Fitting a nanobody to ribonuclease VapC

This largely helical site on ribonuclease VapC, from Pseudomonadota, mixes greasy side chains, charges of both signs and exposed backbone. A binder must cover the nonpolar surface while compensating the polar groups for the water it displaces.

Target sequence: MLIDTDVLIWMTRGHAAAAARLQLISPWRISAVTYIELVQGCRDKQELKRIKQGLAQCDTCIVPVTASISARAMDLVDIYALSHNMQLGDALIAATALEHGNTVLTANAKHFGPVDGLRIELFTP

Starting nanobody: QLQLVESGGGLVQAGGSMRLSCAASRNIRNNEIGWHRQAPGKQRELVAKILFDSTDYADSVKGRFTISRDNTKNTVYLQMNSLKVEDTAVYYCAAWGLLGEPDYWGQGTQVTVSS

In silico complex, binder last:
């Protein structure tokens, strides 16, 4: 299971159902893109420290953007950027999930819906 | 540091409409953003909030107010329809970080609804 950024943000905002769903996953797997997006959402270094501690407590595996994942993301945007307005972060997350055979847990299926061969589990907040 | 600037307030007749804007100084696509209001002599109350495509409204404004966002402009809007005199207040834009209570606040914009 590759956890999308939005599900983690719902949990950090105190959404009980997001926390309950994420508790059923061990270990957590996230893209390096998701890690970067969490940092960008932090208000200060103290909040960043708390987020990093939480990720460590959940044995979070941060999946790097490898050369192969980068190439897959380029192929995805060639297909979907103009037709479906695919964004950089979504392309890299989708490419990561495809490469590793992960289902993406996401709160917004429209981020990934057009991608052939990608498995999605929808989290409804 | 995140700065929030509200605009669009003013005087409007009851039954009228008004749109408030909240412009952010940086990307807010992953932040929860909300509108609060404070009427004279009352406590500040949440009116509406948005996170991604999910919205939530105070019961007193459901069906009349709509919160929306334009991430390309780092802007959040509050469309207020069927305005009532009791909607008269200073309206504040607020942003949350990932954890805790909102701590980024705008200076507020006055909305006055006349009968």
């Amino acid at each position: 299971m590759l956890i999308d950024t939005d599900v983690l943000i719902w949990m950090t905002r105190g959404h009980a159902a997001a926390a309950a769903r994420l508790q059923l996953i061990s270990p957590w797997r996230i893209s390096a893109v998701t890690y970067i997006e969490l940092v960008q959402g932090c208000r200060d270094k103290q909040e960043l420290k708390r987020i990093k501690q939480g990720l460590a407590q959940c044995d979070t595996c941060i999946v790097p953007v490898t050369a192969s994942i980068s190439a897959r993301a380029m192929d995805l945007v060639d297909i979907y950027a103009l037709s479906h307005n695919m964004q950089l972060g979504d392309a890299l997350i989708a490419a990561t999930a495809l490469e590793h055979g992960n289902t993406v847990l996401t709160a917004n299926a429209k981020h990934f819906g057009p991608v052939d061969g990608l498995r999605i589990e929808l989290f409804t907040p | 540091q995140l700065q929030l600037v509200e605009s669009g307030g003013g005087l409007v007749q009851a039954g009228g409409s008004m749109r408030l804007s909240c412009a952010a100084s940086r990307n807010i696509r992953n932040n929860e953003i909300g509108w609060h209001r404070q009427a004279p002599g009352k406590q500040r109350e949440l009116v509406a909030k948005i996170l991604f495509d999910s919205t939530d409204y105070a019961d007193s404004v459901k069906g009349r107010f709509t919160i929306s966002r334009d991430n390309t402009k780092n802007t959040v809007y509050l469309q207020m329809n069927s305005l009532k005199v009791e909607d008269t207040a200073v309206y504040y834009c607020a942003a949350w970080g990932l954890l805790g209570e909102p701590d980024y606040w705008g200076q507020g914009t006055q909305v006055t609804v006349s009968s």

Residues are numbered sequentially along each chain, not by an antibody scheme. All structures and binding effects here are computed estimates that await experimental confirmation. Each design swaps nanobody residues in the parent, meaning the best design so far, and only an improvement replaces that parent.

1. Is the Leu98→His variant, altered in CDR3, a poorer binder than the parent? Result: No, it is predicted to be about equivalent. Histidine hydrogen-bonds to the backbone of target Leu38, but gives up leucine's packing on that residue and a backbone hydrogen bond to target Arg13. The gains and losses may cancel.

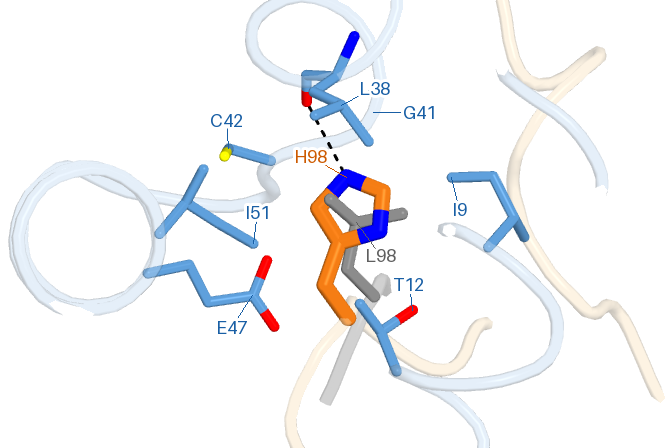
Leu98→His near target Thr12, Leu38 and Ile51, with the old side chain gray, the new one orange and target residues blue. Throughout, dashed lines are the polar contacts of just the one model drawn; some don't hold up in repeat predictions, and the text doesn't count them.

2. Any binding penalty from Ser54→Glu in CDR2? Result: None is predicted, and no bonus either. Glutamate rests against target Trp10, as serine does, and also reaches target Pro125. Its charge finds no salt-bridge partner, which may limit its value.

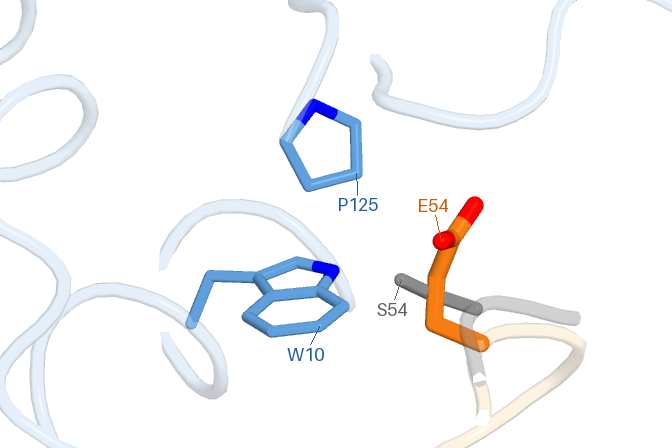
Ser54→Glu beside target Trp10 and Pro125.

3. Does Phe52→Ala in CDR2 make this a weaker binder? Result: Yes, far weaker by prediction. The parent's ring lies against target Asp6, Ile9 and Trp10, whereas the alanine variant cannot be placed reliably. A methyl group is probably too small to cover this mostly nonpolar patch.

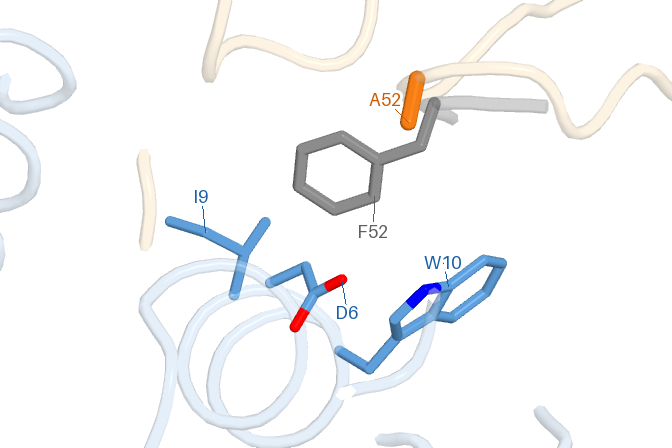
Phe52→Ala with target Asp6, Ile9 and Trp10.

4. Is the CDR2 variant Leu51→Met a poorer binder than the parent? Result: Yes, it is modelled as poorer. Methionine keeps leucine's contacts with target Ile9, Trp10 and Arg13, but losses elsewhere include binder Phe52's packing against target Trp10. The longer, unbranched chain may unsettle its neighbors.

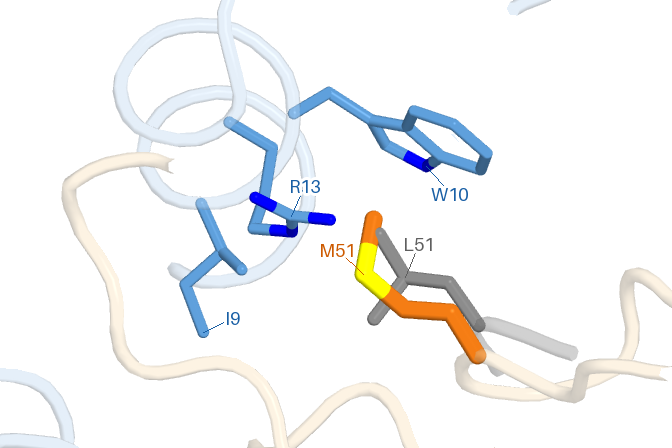
Leu51→Met with target Ile9, Trp10 and Arg13.

5. Any penalty from Gly97→Asn in CDR3? Result: Neither a penalty nor a bonus is computed. Glycine only grazes the target, while asparagine meets target Arg43. However, binder Tyr104 loses its hold on that arginine, so one contact seems to replace another.

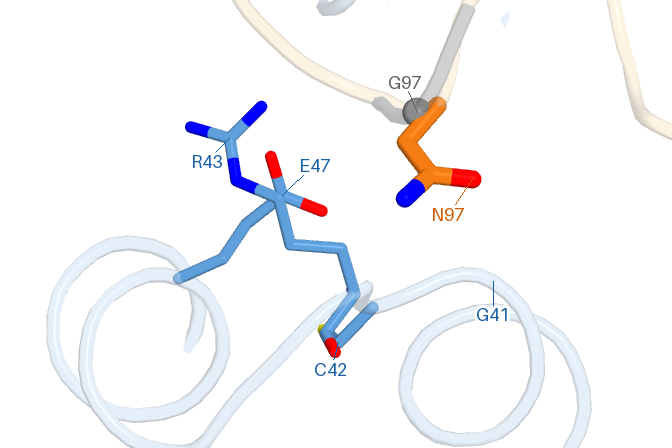
Gly97→Asn near target Gly41, Arg43 and Glu47.

6. Does Asn31→Gln + Ser54→Asn weaken binding? Result: Yes, predicted binding is weaker. In CDR1, Gln31 reaches target Arg43, where asparagine merely brushes target Gly41, and position 54 stays on target Trp10. Meanwhile, binder Leu98 loses contacts with target Thr12, Leu38 and Gly41. That may explain the cost, though neither swap can be blamed alone.

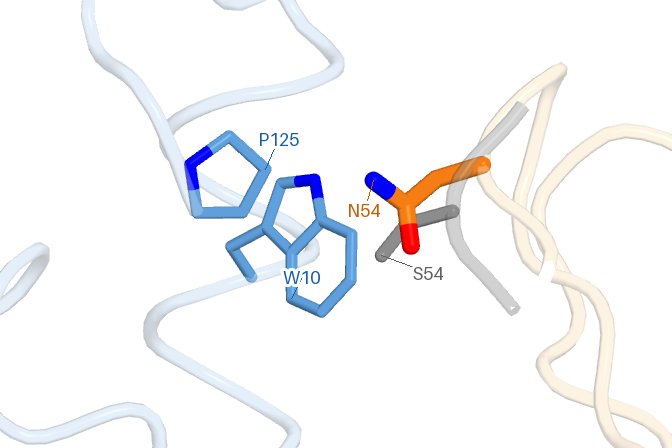
The Ser54→Asn swap beside target Trp10 and Pro125.

7. Is the CDR3 variant Asp103→Tyr a poorer binder than the parent? Result: No, it is a better predicted binder and becomes the parent. Tyrosine surrenders aspartate's salt bridge with target Arg43 but still packs against it, and binder Asn31 gains a hydrogen bond to the backbone of target Gly41. A ring against arginine's flat guanidinium group may be worth more here than an ion pair competing with water.

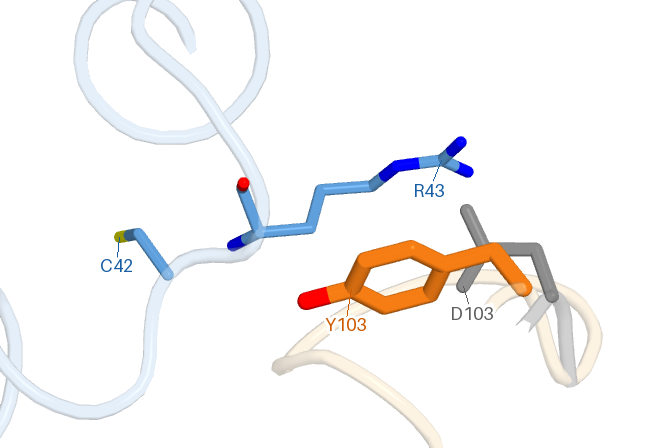
Asp103→Tyr beside target Cys42 and Arg43.

8. Any binding penalty from Trp96→Tyr in CDR3? Result: Yes, a penalty is predicted. Tryptophan lies against target Arg13, while tyrosine makes no lasting target contact, and binder Leu99 loses contacts with target Glu47 and Ile51. The smaller ring probably lacks the indole's reach.

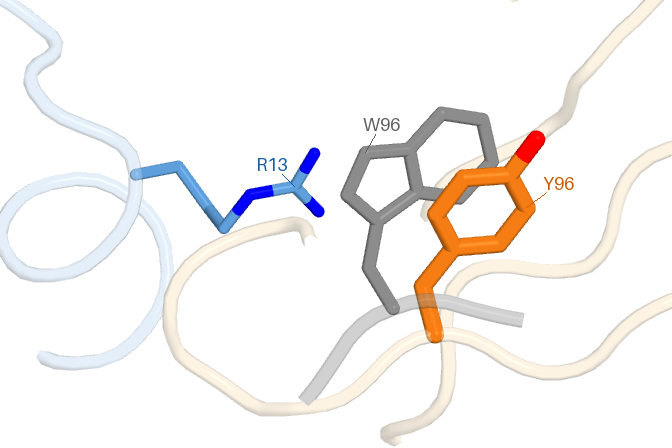
Trp96→Tyr with target Arg13.

9. Does Tyr103→Arg make this a weaker binder? Result: Yes, a much weaker one by computation. Arginine retains the packing on target Arg43 and forms a salt bridge with target Asp44, but brings two positive side chains close together. Their repulsion likely outweighs the new ion pair.

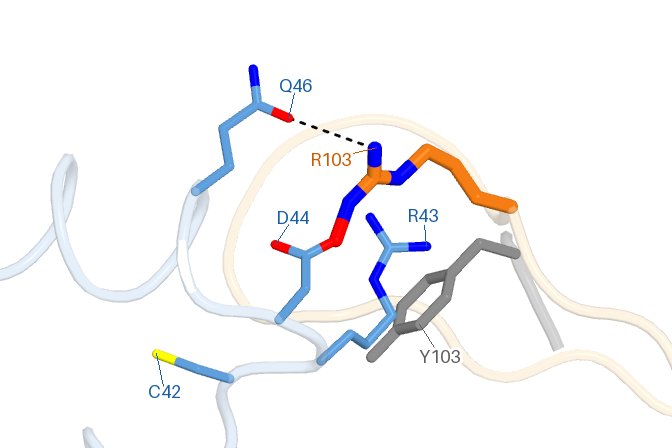
Tyr103→Arg near target Arg43, Asp44 and Gln46.

10. Is Phe52→Asn + Gly97→Lys a poorer binder than the parent? Result: Yes, it is predicted to be far poorer. The swaps remove the ring covering target Ile9 and Trp10 and put a long cation near target Arg13 and Arg43. Either could hurt, and no trustworthy bound structure emerges to distinguish them.

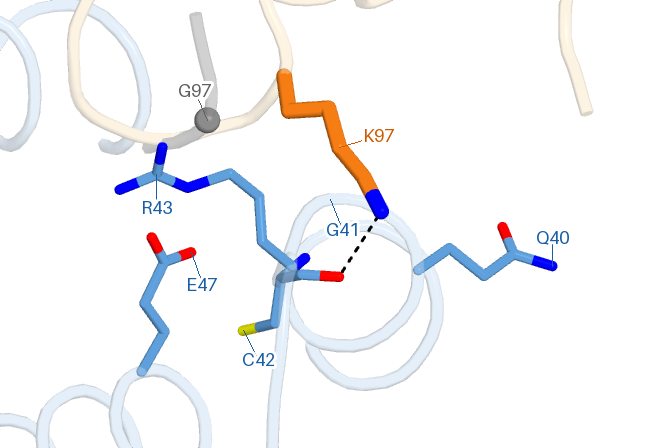
The Gly97→Lys swap near target Gly41, Arg43 and Glu47.

11. Any penalty from Leu51→Val + Tyr103→His? Result: Yes, a large predicted penalty. Valine shortens the side chain facing target Ile9, Trp10 and Arg13, while histidine offers target Arg43 a smaller ring. Lost packing is plausible, but the variant's placement is uncertain and the two effects cannot be separated.

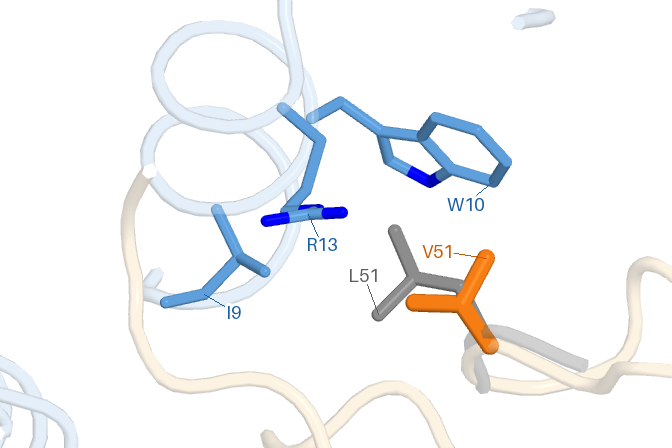
The Leu51→Val swap with target Ile9, Trp10 and Arg13.

12. Does Ser54→Tyr make binding weaker? Result: Not weaker, just about equivalent in the model. Like glutamate earlier, tyrosine keeps the contact with target Trp10 and adds target Pro125. Reaching that terminal proline apparently contributes little.

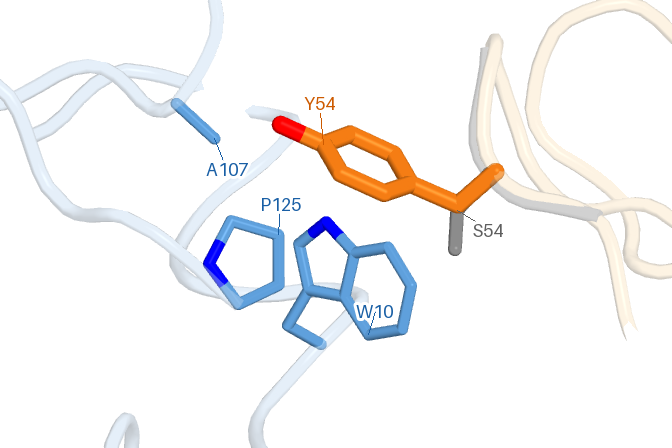
Ser54→Tyr near target Trp10, Ala107 and Pro125.

13. Is the CDR3 variant Leu98→His + Leu99→Thr a poorer binder than the parent? Result: No, it is computed to be better, and both swaps carry forward. His98 retains much of leucine's packing and adds side-chain hydrogen bonds to target Thr12 and the backbone of target Leu38. Thr99 sheds leucine's packing on target Thr12, Glu47, Arg50 and Ile51 but keeps a backbone hydrogen bond to that glutamate. Histidine alone is neutral in the starting nanobody, so a smaller neighbor may help it settle, though threonine is never tested separately.

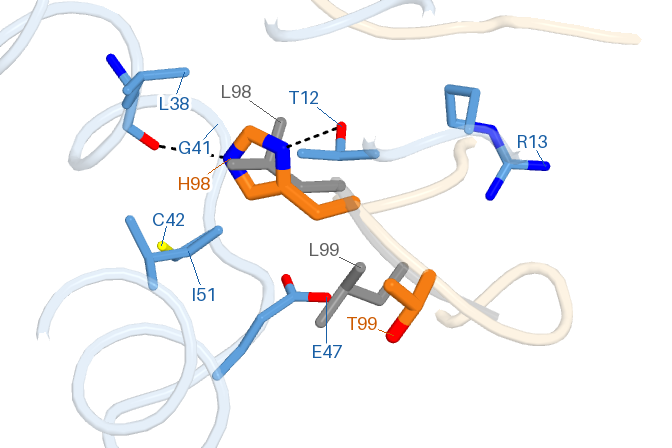
Leu98→His + Leu99→Thr among target Thr12, Arg13, Leu38 and Glu47.

14. Any binding penalty from His98→Tyr? Result: Yes, a penalty is expected. Tyrosine adds packing on target Ile9 and Gly41 and still bonds to the backbone of target Leu38, but loses the hydrogen bond to target Thr12. In this parent, polar fit seems to matter more than added bulk.

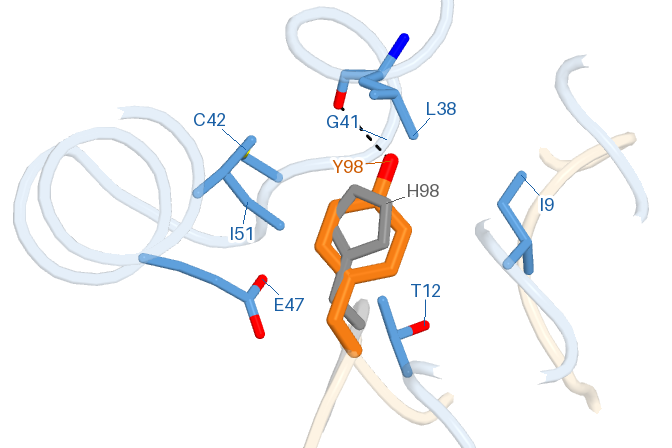
His98→Tyr among target Ile9, Thr12, Leu38 and Gly41.

15. Does Asn31→Arg make this a weaker binder? Result: Not weaker; it is predicted to be stronger, and becomes the parent. Asparagine scarcely meets target Gly41, whereas arginine packs there and hydrogen-bonds to the backbones of target Gln40 and Gly41. Binder Arg29 also gains a salt bridge with target Asp90. The longer side chain probably brings its donors within reach of exposed carbonyls.

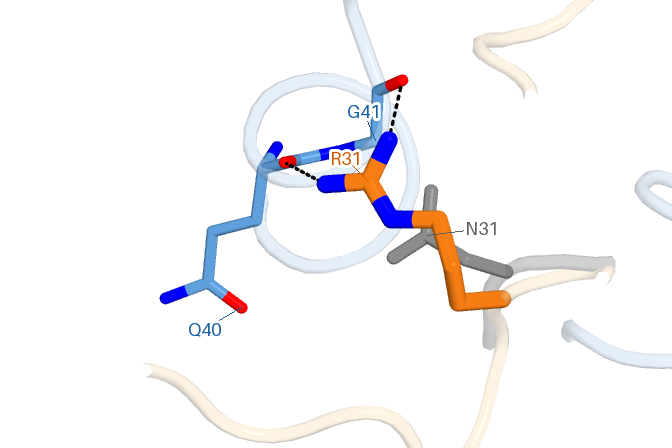
Asn31→Arg beside target Gln40 and Gly41.

16. Is the Phe52→Asn variant a poorer binder than the parent? Result: Yes, far poorer by prediction. Asparagine only skims target Asp6 and abandons target Ile9 and Trp10, while binder Leu51 loses contact with target Arg13. Together with the alanine result, this suggests that the patch needs a large nonpolar cover.

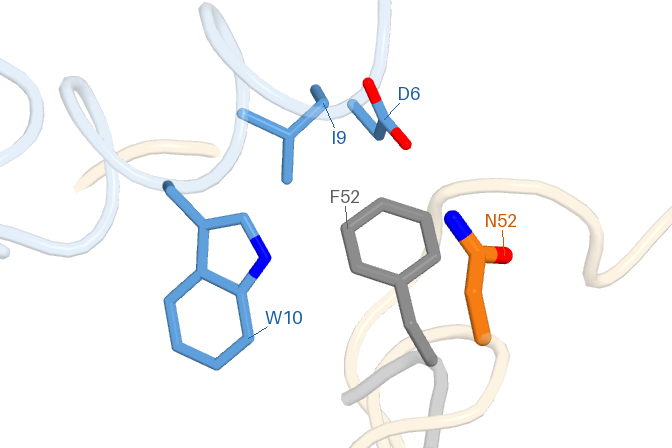
Phe52→Asn with target Asp6, Ile9 and Trp10.

17. Any penalty from Leu51→Asp? Result: Yes, a severe computed penalty. Aspartate could in principle pair with target Arg13, but no dependable binding arrangement emerges. Placing a charge where leucine covers target Ile9 and Trp10 is probably too costly.

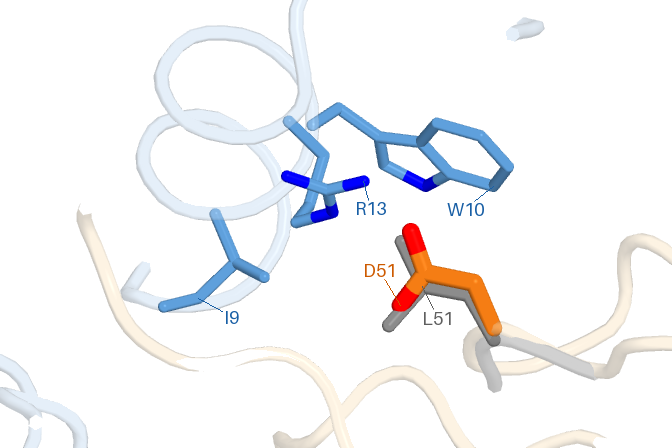
Leu51→Asp, laid onto the parent's pose, with target Ile9, Trp10 and Arg13.

18. Does Leu51→Ala weaken binding? Result: Yes, predicted binding is much weaker. This variant also lacks a reliable placement, so its contacts are unknown. Alanine adds no charge, suggesting that losing leucine's bulk against target Ile9, Trp10 and Arg13 is damaging in itself.

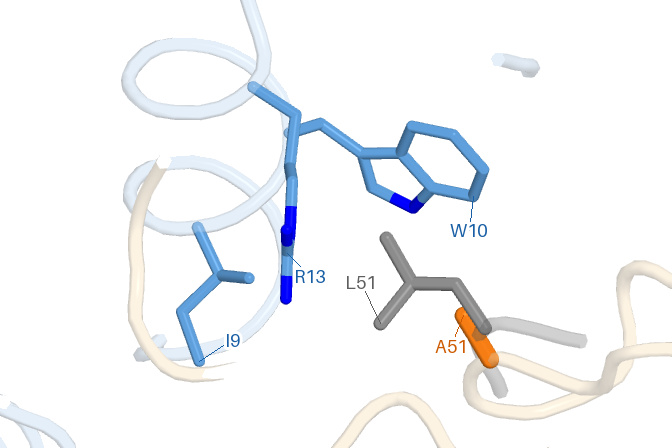
Leu51→Ala with target Ile9, Trp10 and Arg13.

The best overall is design 15, which carries Asn31→Arg + Leu98→His + Leu99→Thr + Asp103→Tyr. It is predicted to bind far better than the starting nanobody, and its interface is modelled with confidence.

Final nanobody: QLQLVESGGGLVQAGGSMRLSCAASRNIRNREIGWHRQAPGKQRELVAKILFDSTDYADSVKGRFTISRDNTKNTVYLQMNSLKVEDTAVYYCAAWGHTGEPYYWGQGTQVTVSS

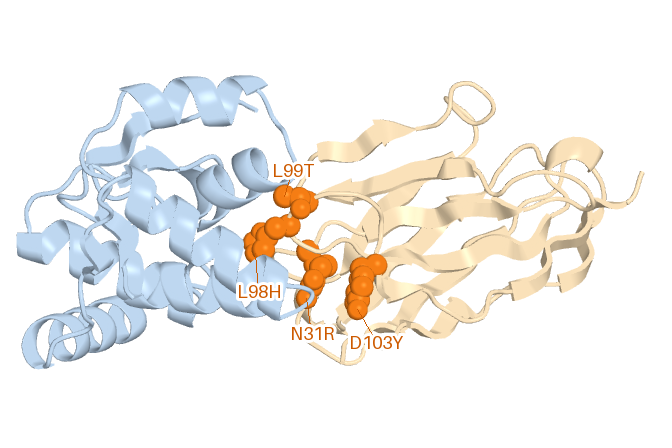
The whole final complex, with the target pale blue, the binder pale orange and side chains that differ from the start as orange spheres.

The predictions favor a binder that covers target Ile9, Trp10 and Arg13 with closely fitting nonpolar side chains: leucine at 51, phenylalanine at 52 and tryptophan at 96. Around that core, they favor binder Tyr103 against target Arg43, a long hydrogen-bond donor in binder Arg31 facing the backbone of target Gln40 and Gly41, and binder His98 paired with Thr99 near target Thr12, Leu38 and Glu47. Binder position 54 accepts glutamate or tyrosine, and 97 accepts asparagine, without predicted gain.

The same predictions argue against small or polar side chains at binder positions 51 and 52, even methionine at 51, tyrosine at 96 or 98, and a positive charge at 103 beside target Arg43.